# Mutations in a minibinder against an Acinetobacter DUF551 protein

Target, a DUF551 domain-containing protein from Acinetobacter: MTDLNKEREEFESDLADHLIERDSNGFYLNDEIQNYWEKHLLKVQIKVLKAELEKAKAQAVPEWISVEDCLPDEGDLVLGISKTKLAKFNVYQVVALDEFEECEINYWMPLPTVPSESGAEG

Starting minibinder, 77 residues: SKEEESERLEREFEEFLDRLYRRFLRRVEMILNSPEFQEMSEEERERVRNRLEVAFEIQEELREHNIEQFKRALASQ

The predicted pose of the binder on its target:
Amino acid sequence: MTDLNKEREEFESDLADHLIERDSNGFYLNDEIQNYWEKHLLKVQIKVLKAELEKAKAQAVPEWISVEDCLPDEGDLVLGISKTKLAKFNVYQVVALDEFEECEINYWMPLPTVPSESGAEG
Amino acid sequence: SKEEESERLEREFEEFLDRLYRRFLRRVEMILNSPEFQEMSEEERERVRNRLEVAFEIQEELREHNIEQFKRALASQ
């Protein structure tokens, strides 16, 4: 699980004090710093995803959604899985819903997102 | 020969991955040129750009992963 307080402390550790000032909603006043913060969190989540992909060889892919059970919203980019002729491995790709049939997507999961855009703290 | 066939299969798989990447690039271009994107505030456009950059990074990681899985499948034949 991602610990936002720990990640923020690490992110800020190399920054000058005036660059880490935040507004009342928690966003950095400096737009480039805010951009870097969001990228930092997403890179952390990418590392977690990469570790899960490396483990998939020995285990079933966790928390993948079957296209028969649920489809993503139109326009969202998601991580999709399709089979190959070899059947022993899956091909992973970033796709949108209107590409599922052409790319033969059978399972999908959401891409990592920056936590709490819609859940800004009180 | 087996070596020539294996090299051809690897080349064909890499070409397939290149087509997936070009499809992804077209999707990104479509999003960035969409009326919805152009009508967004600058803050909203920045958030979309950040999500697209993450999608690019994931696509790069997936390419490496897909190639590793393909090579393992060939070796296990």
């Amino acid at each position: 699980m991602t610990d936002l307080n720990k990640e923020r402390e690490e992110f800020e550790s190399d920054l000058a004090d005036h660059l880490i000032e935040r507004d009342s909603n928690g966003f950095y006043l400096n737009d480039e710093i805010q951009n870097y913060w969001e990228k930092h969190l997403l890179k952390v989540q990418i590392k977690v995803l990469k570790a899960e992909l490396e483990k998939a060889k020995a285990q079933a892919v966790p928390e993948w959604i079957s296209v028969e059970d649920c489809l993503p919203d139109e326009g969202d980019l998601v991580l999709g899985i399709s089979k190959t002729k070899l059947a022993k491995f899956n091909v992973y790709q970033v796709v949108a819903l209107d590409e599922f049939e052409e790319c033969e997507i059978n399972y999908w999961m959401p891409l990592p997102t920056v936590p709490s855009e819609s859940g800004a703290e009180g | 020969s087996k070596e020539e066939e294996s090299e051809r299969l690897e080349r064909e798989f890499e070409e397939f991955l290149d087509r997936l990447y070009r499809r992804f690039l077209r999707r990104v271009e479509m999003i960035l040129n969409s009326p919805e994107f152009q009508e967004m505030s600058e803050e909203e456009r920045e958030r979309v750009r950040n999500r697209l950059e993450v999608a690019f990074e994931i696509q790069e990681e997936l390419r490496e992963h897909n190639i590793e899985q393909f090579k393992r499948a060939l070796a296990s034949q």

The site centred on target residues F89 to A96, largely a strand, with the hydrophobic L77, L79, L111 and P112 and the acidic D98 and E99 nearby. The binder met it with helices 1 and 3, and helix 3 also reached target K39, L42, I46 and K50. All structures and binding outcomes here were computed, and none was measured. Each round mutated the best binder so far, called the parent.

Round 1. Following A55Y and Q69T in helix 3, the complex showed essentially unchanged predicted binding. The tyrosine rested against target L77 and L111, which alanine had only grazed, and the threonine drew closer to target F89. Binder A73, however, lost its contact with F89. The added packing brought no net benefit, and the parent was kept.

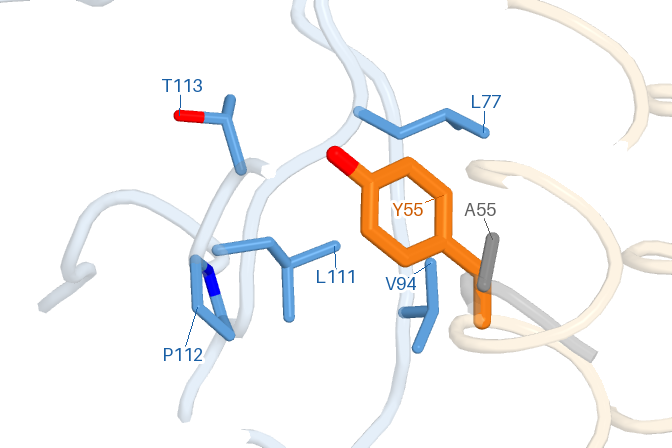
A55Y beside target L77, V94 and L111, with the old side chain in gray, the new one in orange and target residues in blue. In every panel, a dashed line is a polar contact in that particular model; the text follows the consensus of the predictions, so the two can differ.

Round 2. With V54I applied in helix 3, binding was predicted to be maintained. Valine had lain against target L42 and I46. The isoleucine could not be placed reliably, leaving no structural explanation, and the mutation was set aside.

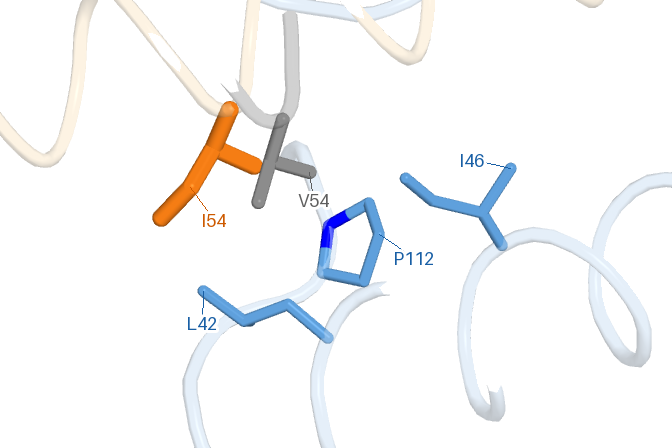
V54I with target L42, I46 and P112.

Round 3. When E46K and E61D were introduced into helix 3, predicted binding held steady. Binder position 46 only skimmed the target around N35 with either charge. The shorter aspartate at 61 preserved the glutamate's salt bridge to target K50. Neither mutation was kept.

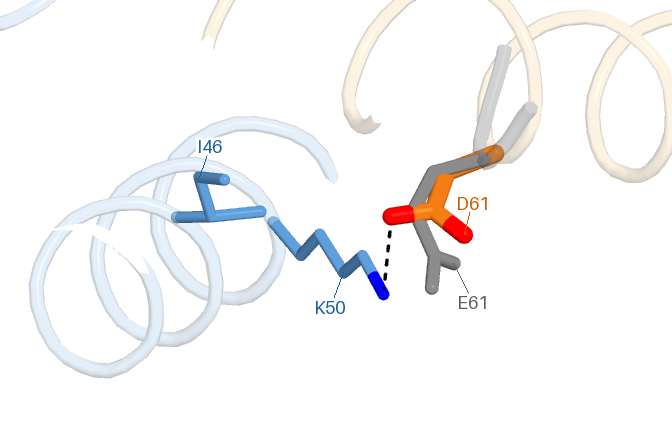
E61D near target I46 and K50.

Round 4. The binder bearing L20I in helix 1 and V54I in helix 3 was predicted to stick better than the parent, and replaced it. Binder I20 lay against target Q93, as leucine had. Binder I54 kept target L42 but left I46, which binder E61 now touched. Since V54I alone had been neutral, L20I or the combination probably mattered, although the contacts did not show how.

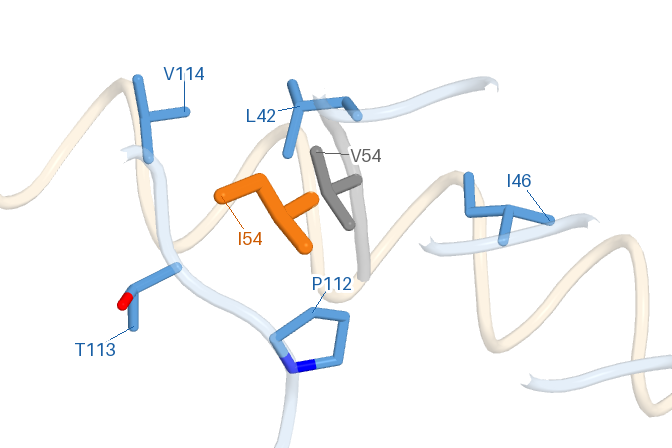
V54I among target L42, I46, P112, T113 and V114.

Round 5. F16M in helix 1 improved predicted binding and was carried forward. Both side chains rested on target V91, so no new partner accounted for the gain. A flexible methionine may have fitted against the branched valine more easily than a rigid ring.

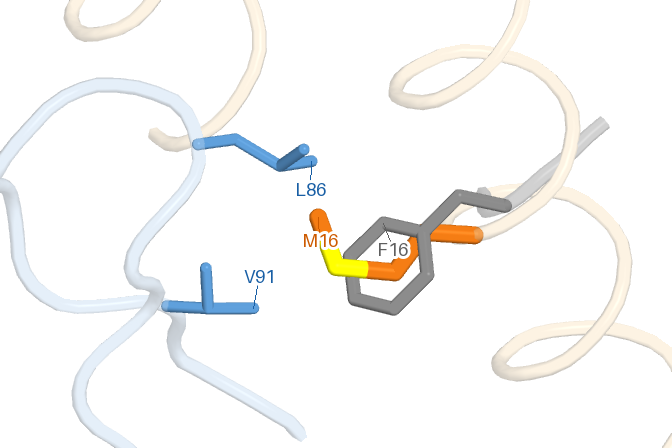
F16M beside target L86 and V91.

Round 6. Following E43R in helix 3, modelled binding was about the same. Glutamate had made no lasting contact, and arginine only brushed target D31. A salt bridge appeared between binder R47 and target E38, but these peripheral changes apparently counted for little. The parent stood.

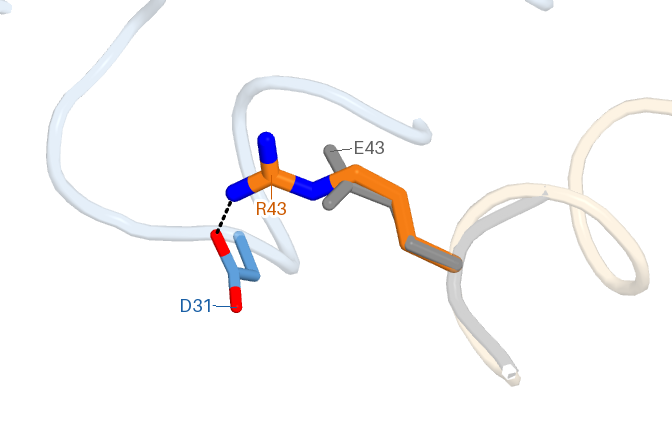
E43R near target D31, with the old binder superimposed on the new pose.

Round 7. With E12L and M16L applied in helix 1, the binder was expected to bind about as well as before. Binder position 12 lost its contact with target L86, and position 16 drew back from target V91. The looser packing was tolerated, but the pair was not adopted.

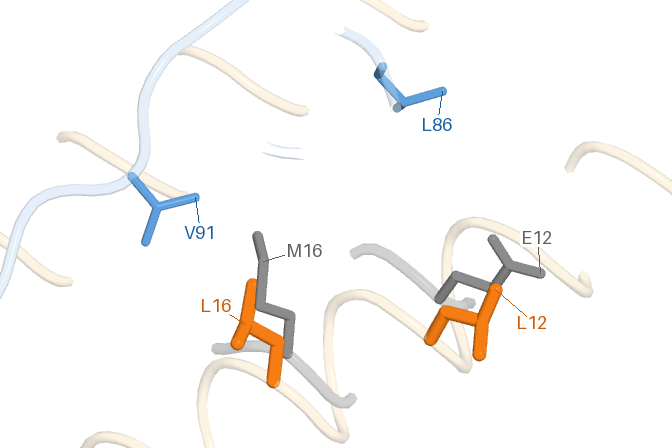
M16L and E12L with target L86 and V91.

Round 8. When R27N in helix 1 and E53D in helix 3 were introduced, predicted binding declined, and both were discarded. Binder R27 had lain across target L77 and A96 and formed salt bridges with D98 and E99. Asparagine kept L77 and hydrogen-bonded to E99, but lacked the charge for salt bridges. Binder D53 lost the glutamate's pairing with target K39, and binder Q59 lost its hydrogen bond to the target V94 backbone. Weaker electrostatic pairing was a plausible cause, though neither mutation was isolated.

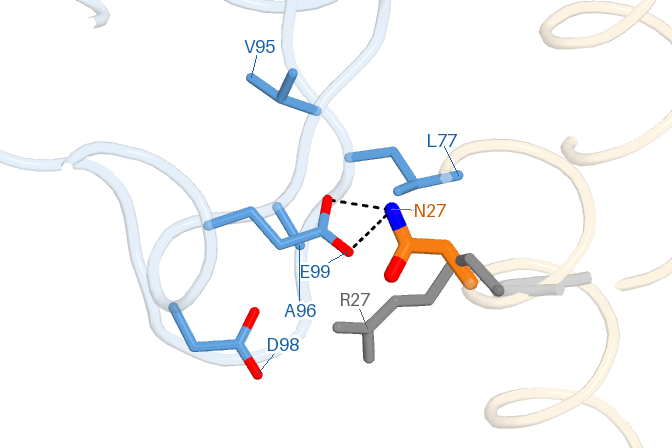
R27N facing target L77, A96, D98 and E99.

Round 9. The binder bearing I58V and L62A in helix 3 was predicted to hold the target better, and became the parent. Binder V58 gave up target I46 and gained L79 while retaining V94, L111 and P112. Binder A62 kept target Y92 but released Q93, and binder I54 reached target P112. Together, the smaller side chains may have let the helix settle more closely onto this hydrophobic surface.

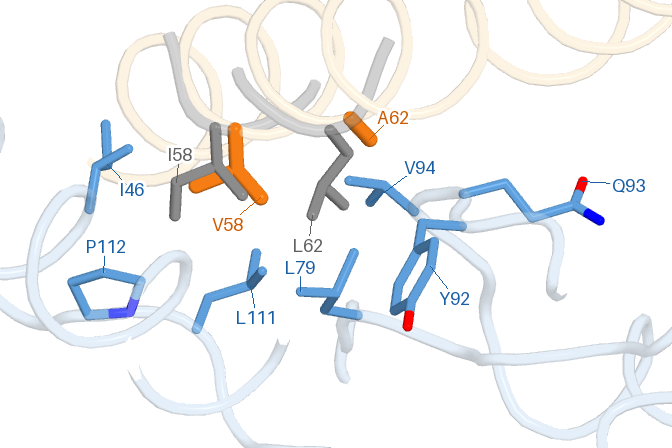
I58V and L62A against target L79, Y92, V94, L111 and P112.

Round 10. E64Q and F70Q in helix 3 had no appreciable effect on predicted binding. Binder position 64 stayed clear of the target. Glutamine at 70 lay against target F89 as phenylalanine had, suggesting that this contact did not require an aromatic ring. The parent was retained.

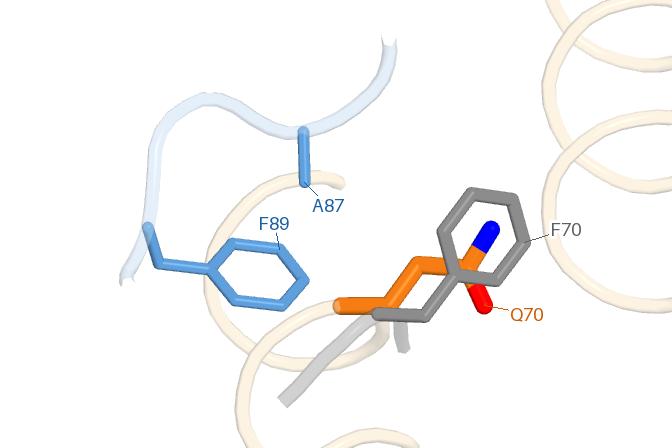
F70Q beside target A87 and F89.

Round 11. Following A55L in helix 3, the complex showed impaired predicted binding, and the mutation was dropped. Leucine pressed against target L77 and L111, but binder I54 left target P112, binder V58 left L79, and binder R27 no longer packed against E99. New peripheral contacts, including binder R47 with target E38, did not compensate. Leucine may have shifted the helix, although bulk alone was no explanation, since tyrosine had been tolerated alongside Q69T in an earlier parent.

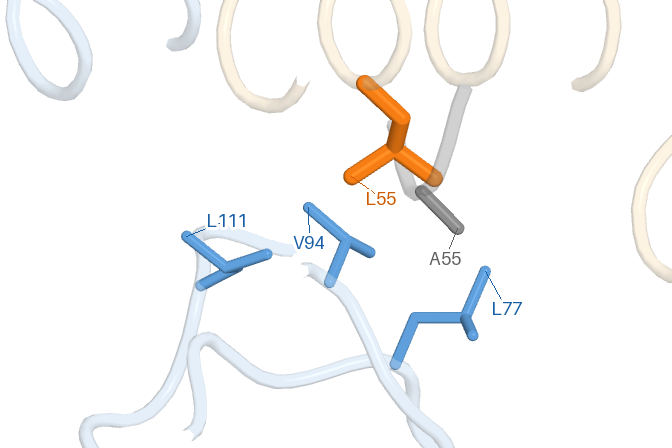
A55L with target L77, V94 and L111.

Round 12. With E53L applied in helix 3, predicted binding was maintained. The salt bridge to target K39 gave way to glancing contacts with target L42 and I46, while target K50 switched partners from binder E61 to binder E57. The K39 pairing thus seemed dispensable, pointing to R27N as the likelier liability in round 8. The parent was unchanged.

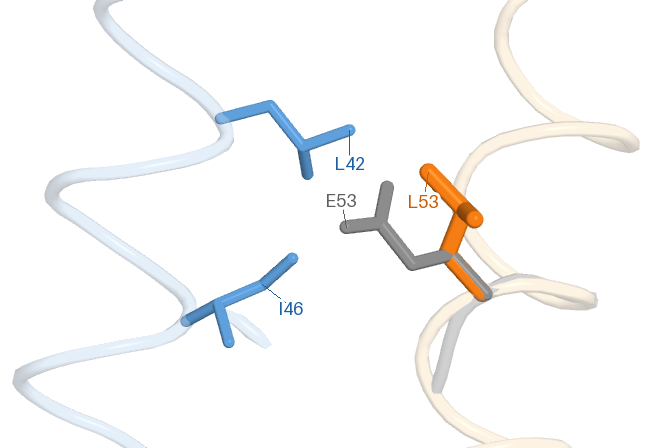
E53L near target L42 and I46, with the old binder superimposed on the new pose.

Round 13. When F13M was introduced into helix 1, computed binding stayed level. Methionine took over the ring's contact with target F89, apparently an adequate hydrophobic substitute, but it was not carried forward.

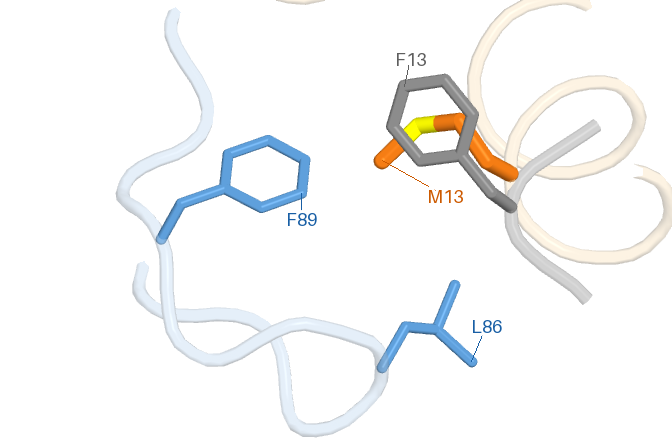
F13M beside target L86 and F89.

Round 14. The binder bearing R23F in helix 1 and V58L in helix 3 was predicted to stick far worse than the parent. Binder R23 had hydrogen-bonded to target Q93 and the V94 backbone and formed a salt bridge with E99. Phenylalanine could do none of this and simply rested on target E102 and C103. Binder L58 lost target L79 and P112, and binder I54 also left P112. A new salt bridge from binder R26 to target E99 was no remedy. Either the polar losses or the poorer packing could have been responsible, and both mutations were rejected.

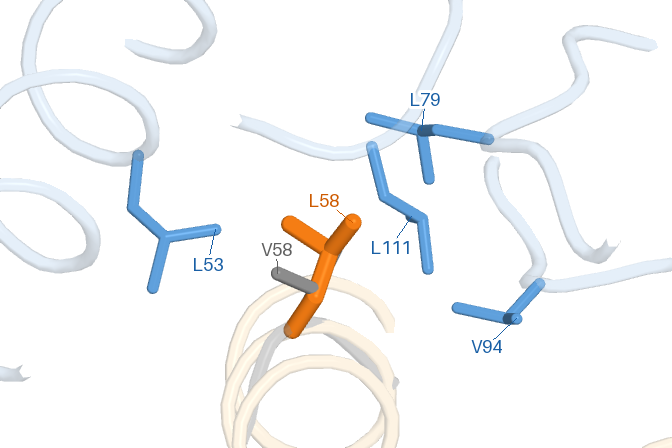
V58L among target L53, L79, V94 and L111, with the old binder superimposed on the new pose.

Round 15. H65R in helix 3 strengthened predicted binding and entered the parent. Arginine kept the histidine's contact with target Y92 but left target L53. Binder Q69 gained a hydrogen bond to the target N90 backbone, binder Q59 packed against target V94, and binder R72 was no longer close to the like-charged target K57. Contacts with target L42 and K50 lapsed. The benefit may therefore have been indirect, arising from a better seat along the strand.

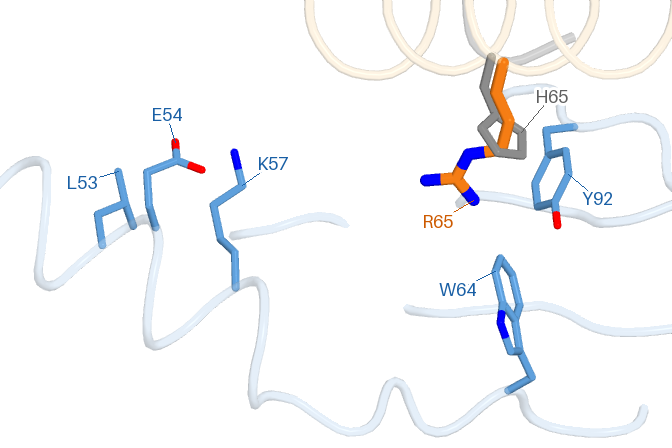
H65R with target L53, E54, K57, W64 and Y92.

Round 16. Following E64R in helix 3, predicted binding was much as before. Neither side chain engaged the target, which probably explained why reversing the charge mattered so little. The parent stayed.

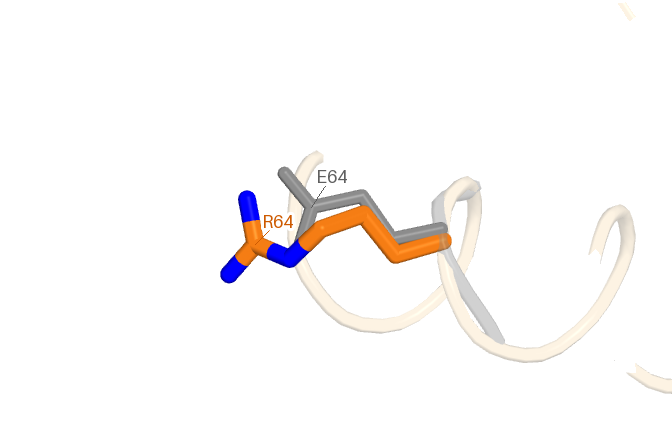
E64R, with no target residue near enough to be drawn.

Round 17. With N50A and Q59H applied in helix 3, binding was expected to be preserved. Binder position 50 went from no stable contact to grazing target V114. Histidine at 59 only brushed target V94 and lost the glutamine's backbone hydrogen bond, which thus appeared not to be essential. Neither mutation was kept.

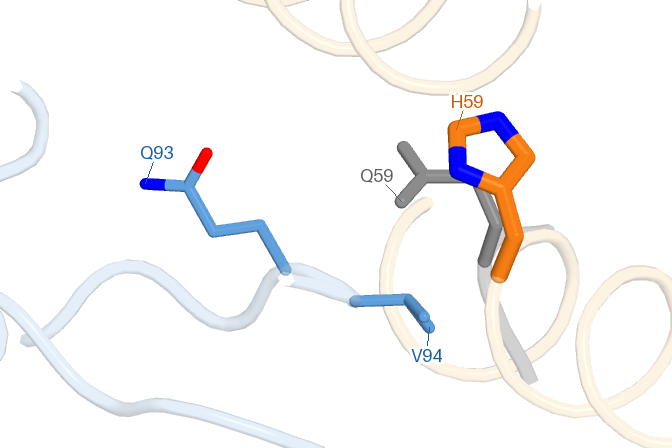
Q59H near target Q93 and V94.

Round 18. When E12Q was introduced into helix 1, modelled binding held steady. Glutamine touched target L86 just as glutamate had, so the charge seemed unimportant, and the parent was retained.

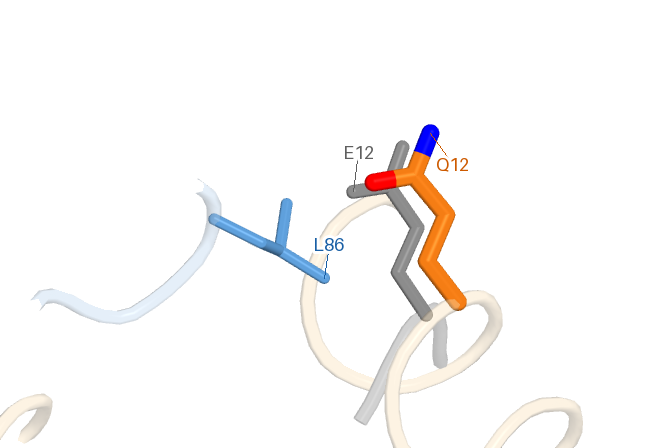
E12Q beside target L86.

Round 19. The binder bearing Q59L and A62R in helix 3 was predicted to bind far worse, and was discarded. Leucine lost the hydrogen bond to the target V94 backbone, while arginine extended over target L79 and Y92. Binder N66 no longer packed on Y92, and binder Q69 lost its bond to the target N90 backbone. Because round 17 had tolerated losing the V94 bond, a long, charged residue on a hydrophobic surface was the likelier cause, though the mutations were not separated.

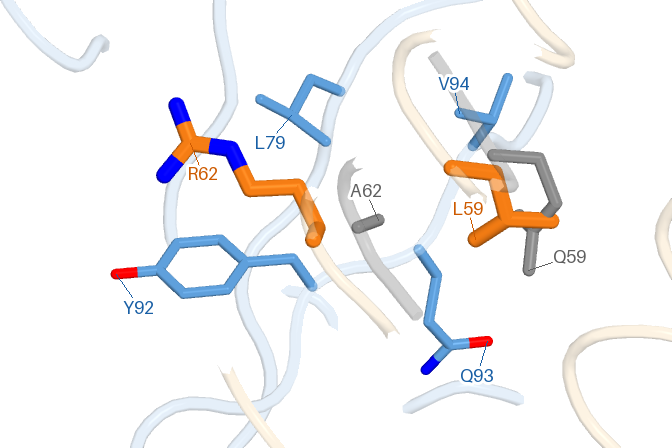
A62R and Q59L with target L79, Y92, Q93 and V94.

The best design emerged from round 15 and carried F16M, L20I, V54I, I58V, L62A and H65R. Its modelled interface was confident, and its predicted binding was far better than that of the starting binder.

Final sequence: SKEEESERLEREFEEMLDRIYRRFLRRVEMILNSPEFQEMSEEERERVRNRLEIAFEVQEEARERNIEQFKRALASQ

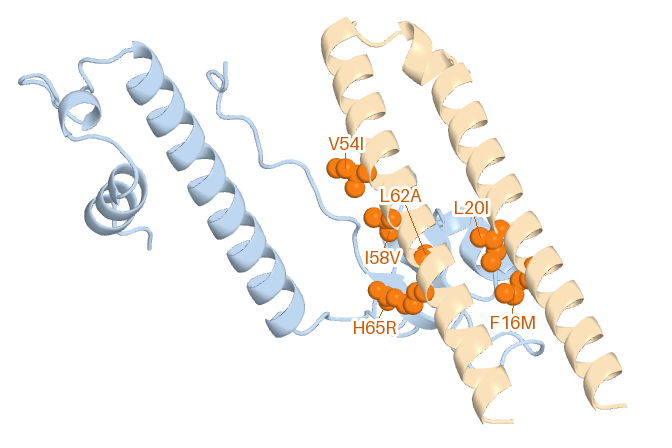
The final complex, with the target in pale blue, the binder in pale orange and side chains that differ from the start as orange spheres.

The predictions favored a binder lying close along the target strand. In helix 1, this meant hydrophobic side chains at binder positions 13, 16, 20 and 24, facing target F89, V91, Q93 and V94, with methionine preferred to phenylalanine at 16. Binder R23 and R27 supplied long, positive side chains for the acidic patch at target D98 and E99.

In helix 3, the predictions favored compact packing, with binder I54 by target P112, A55 left small, V58 against target L79, V94 and L111, and A62 against Y92. Binder R65 also lay on Y92, while Q59, N66 and Q69 offered amides to the target backbone, the bond from Q59 being dispensable. Binder positions 12, 43, 46, 53, 64 and 70 tolerated change. The changes to avoid were leucine at 55 and, on the evidence of paired mutations only, removing either helix 1 arginine, placing leucine at 58, or combining leucine at 59 with arginine at 62.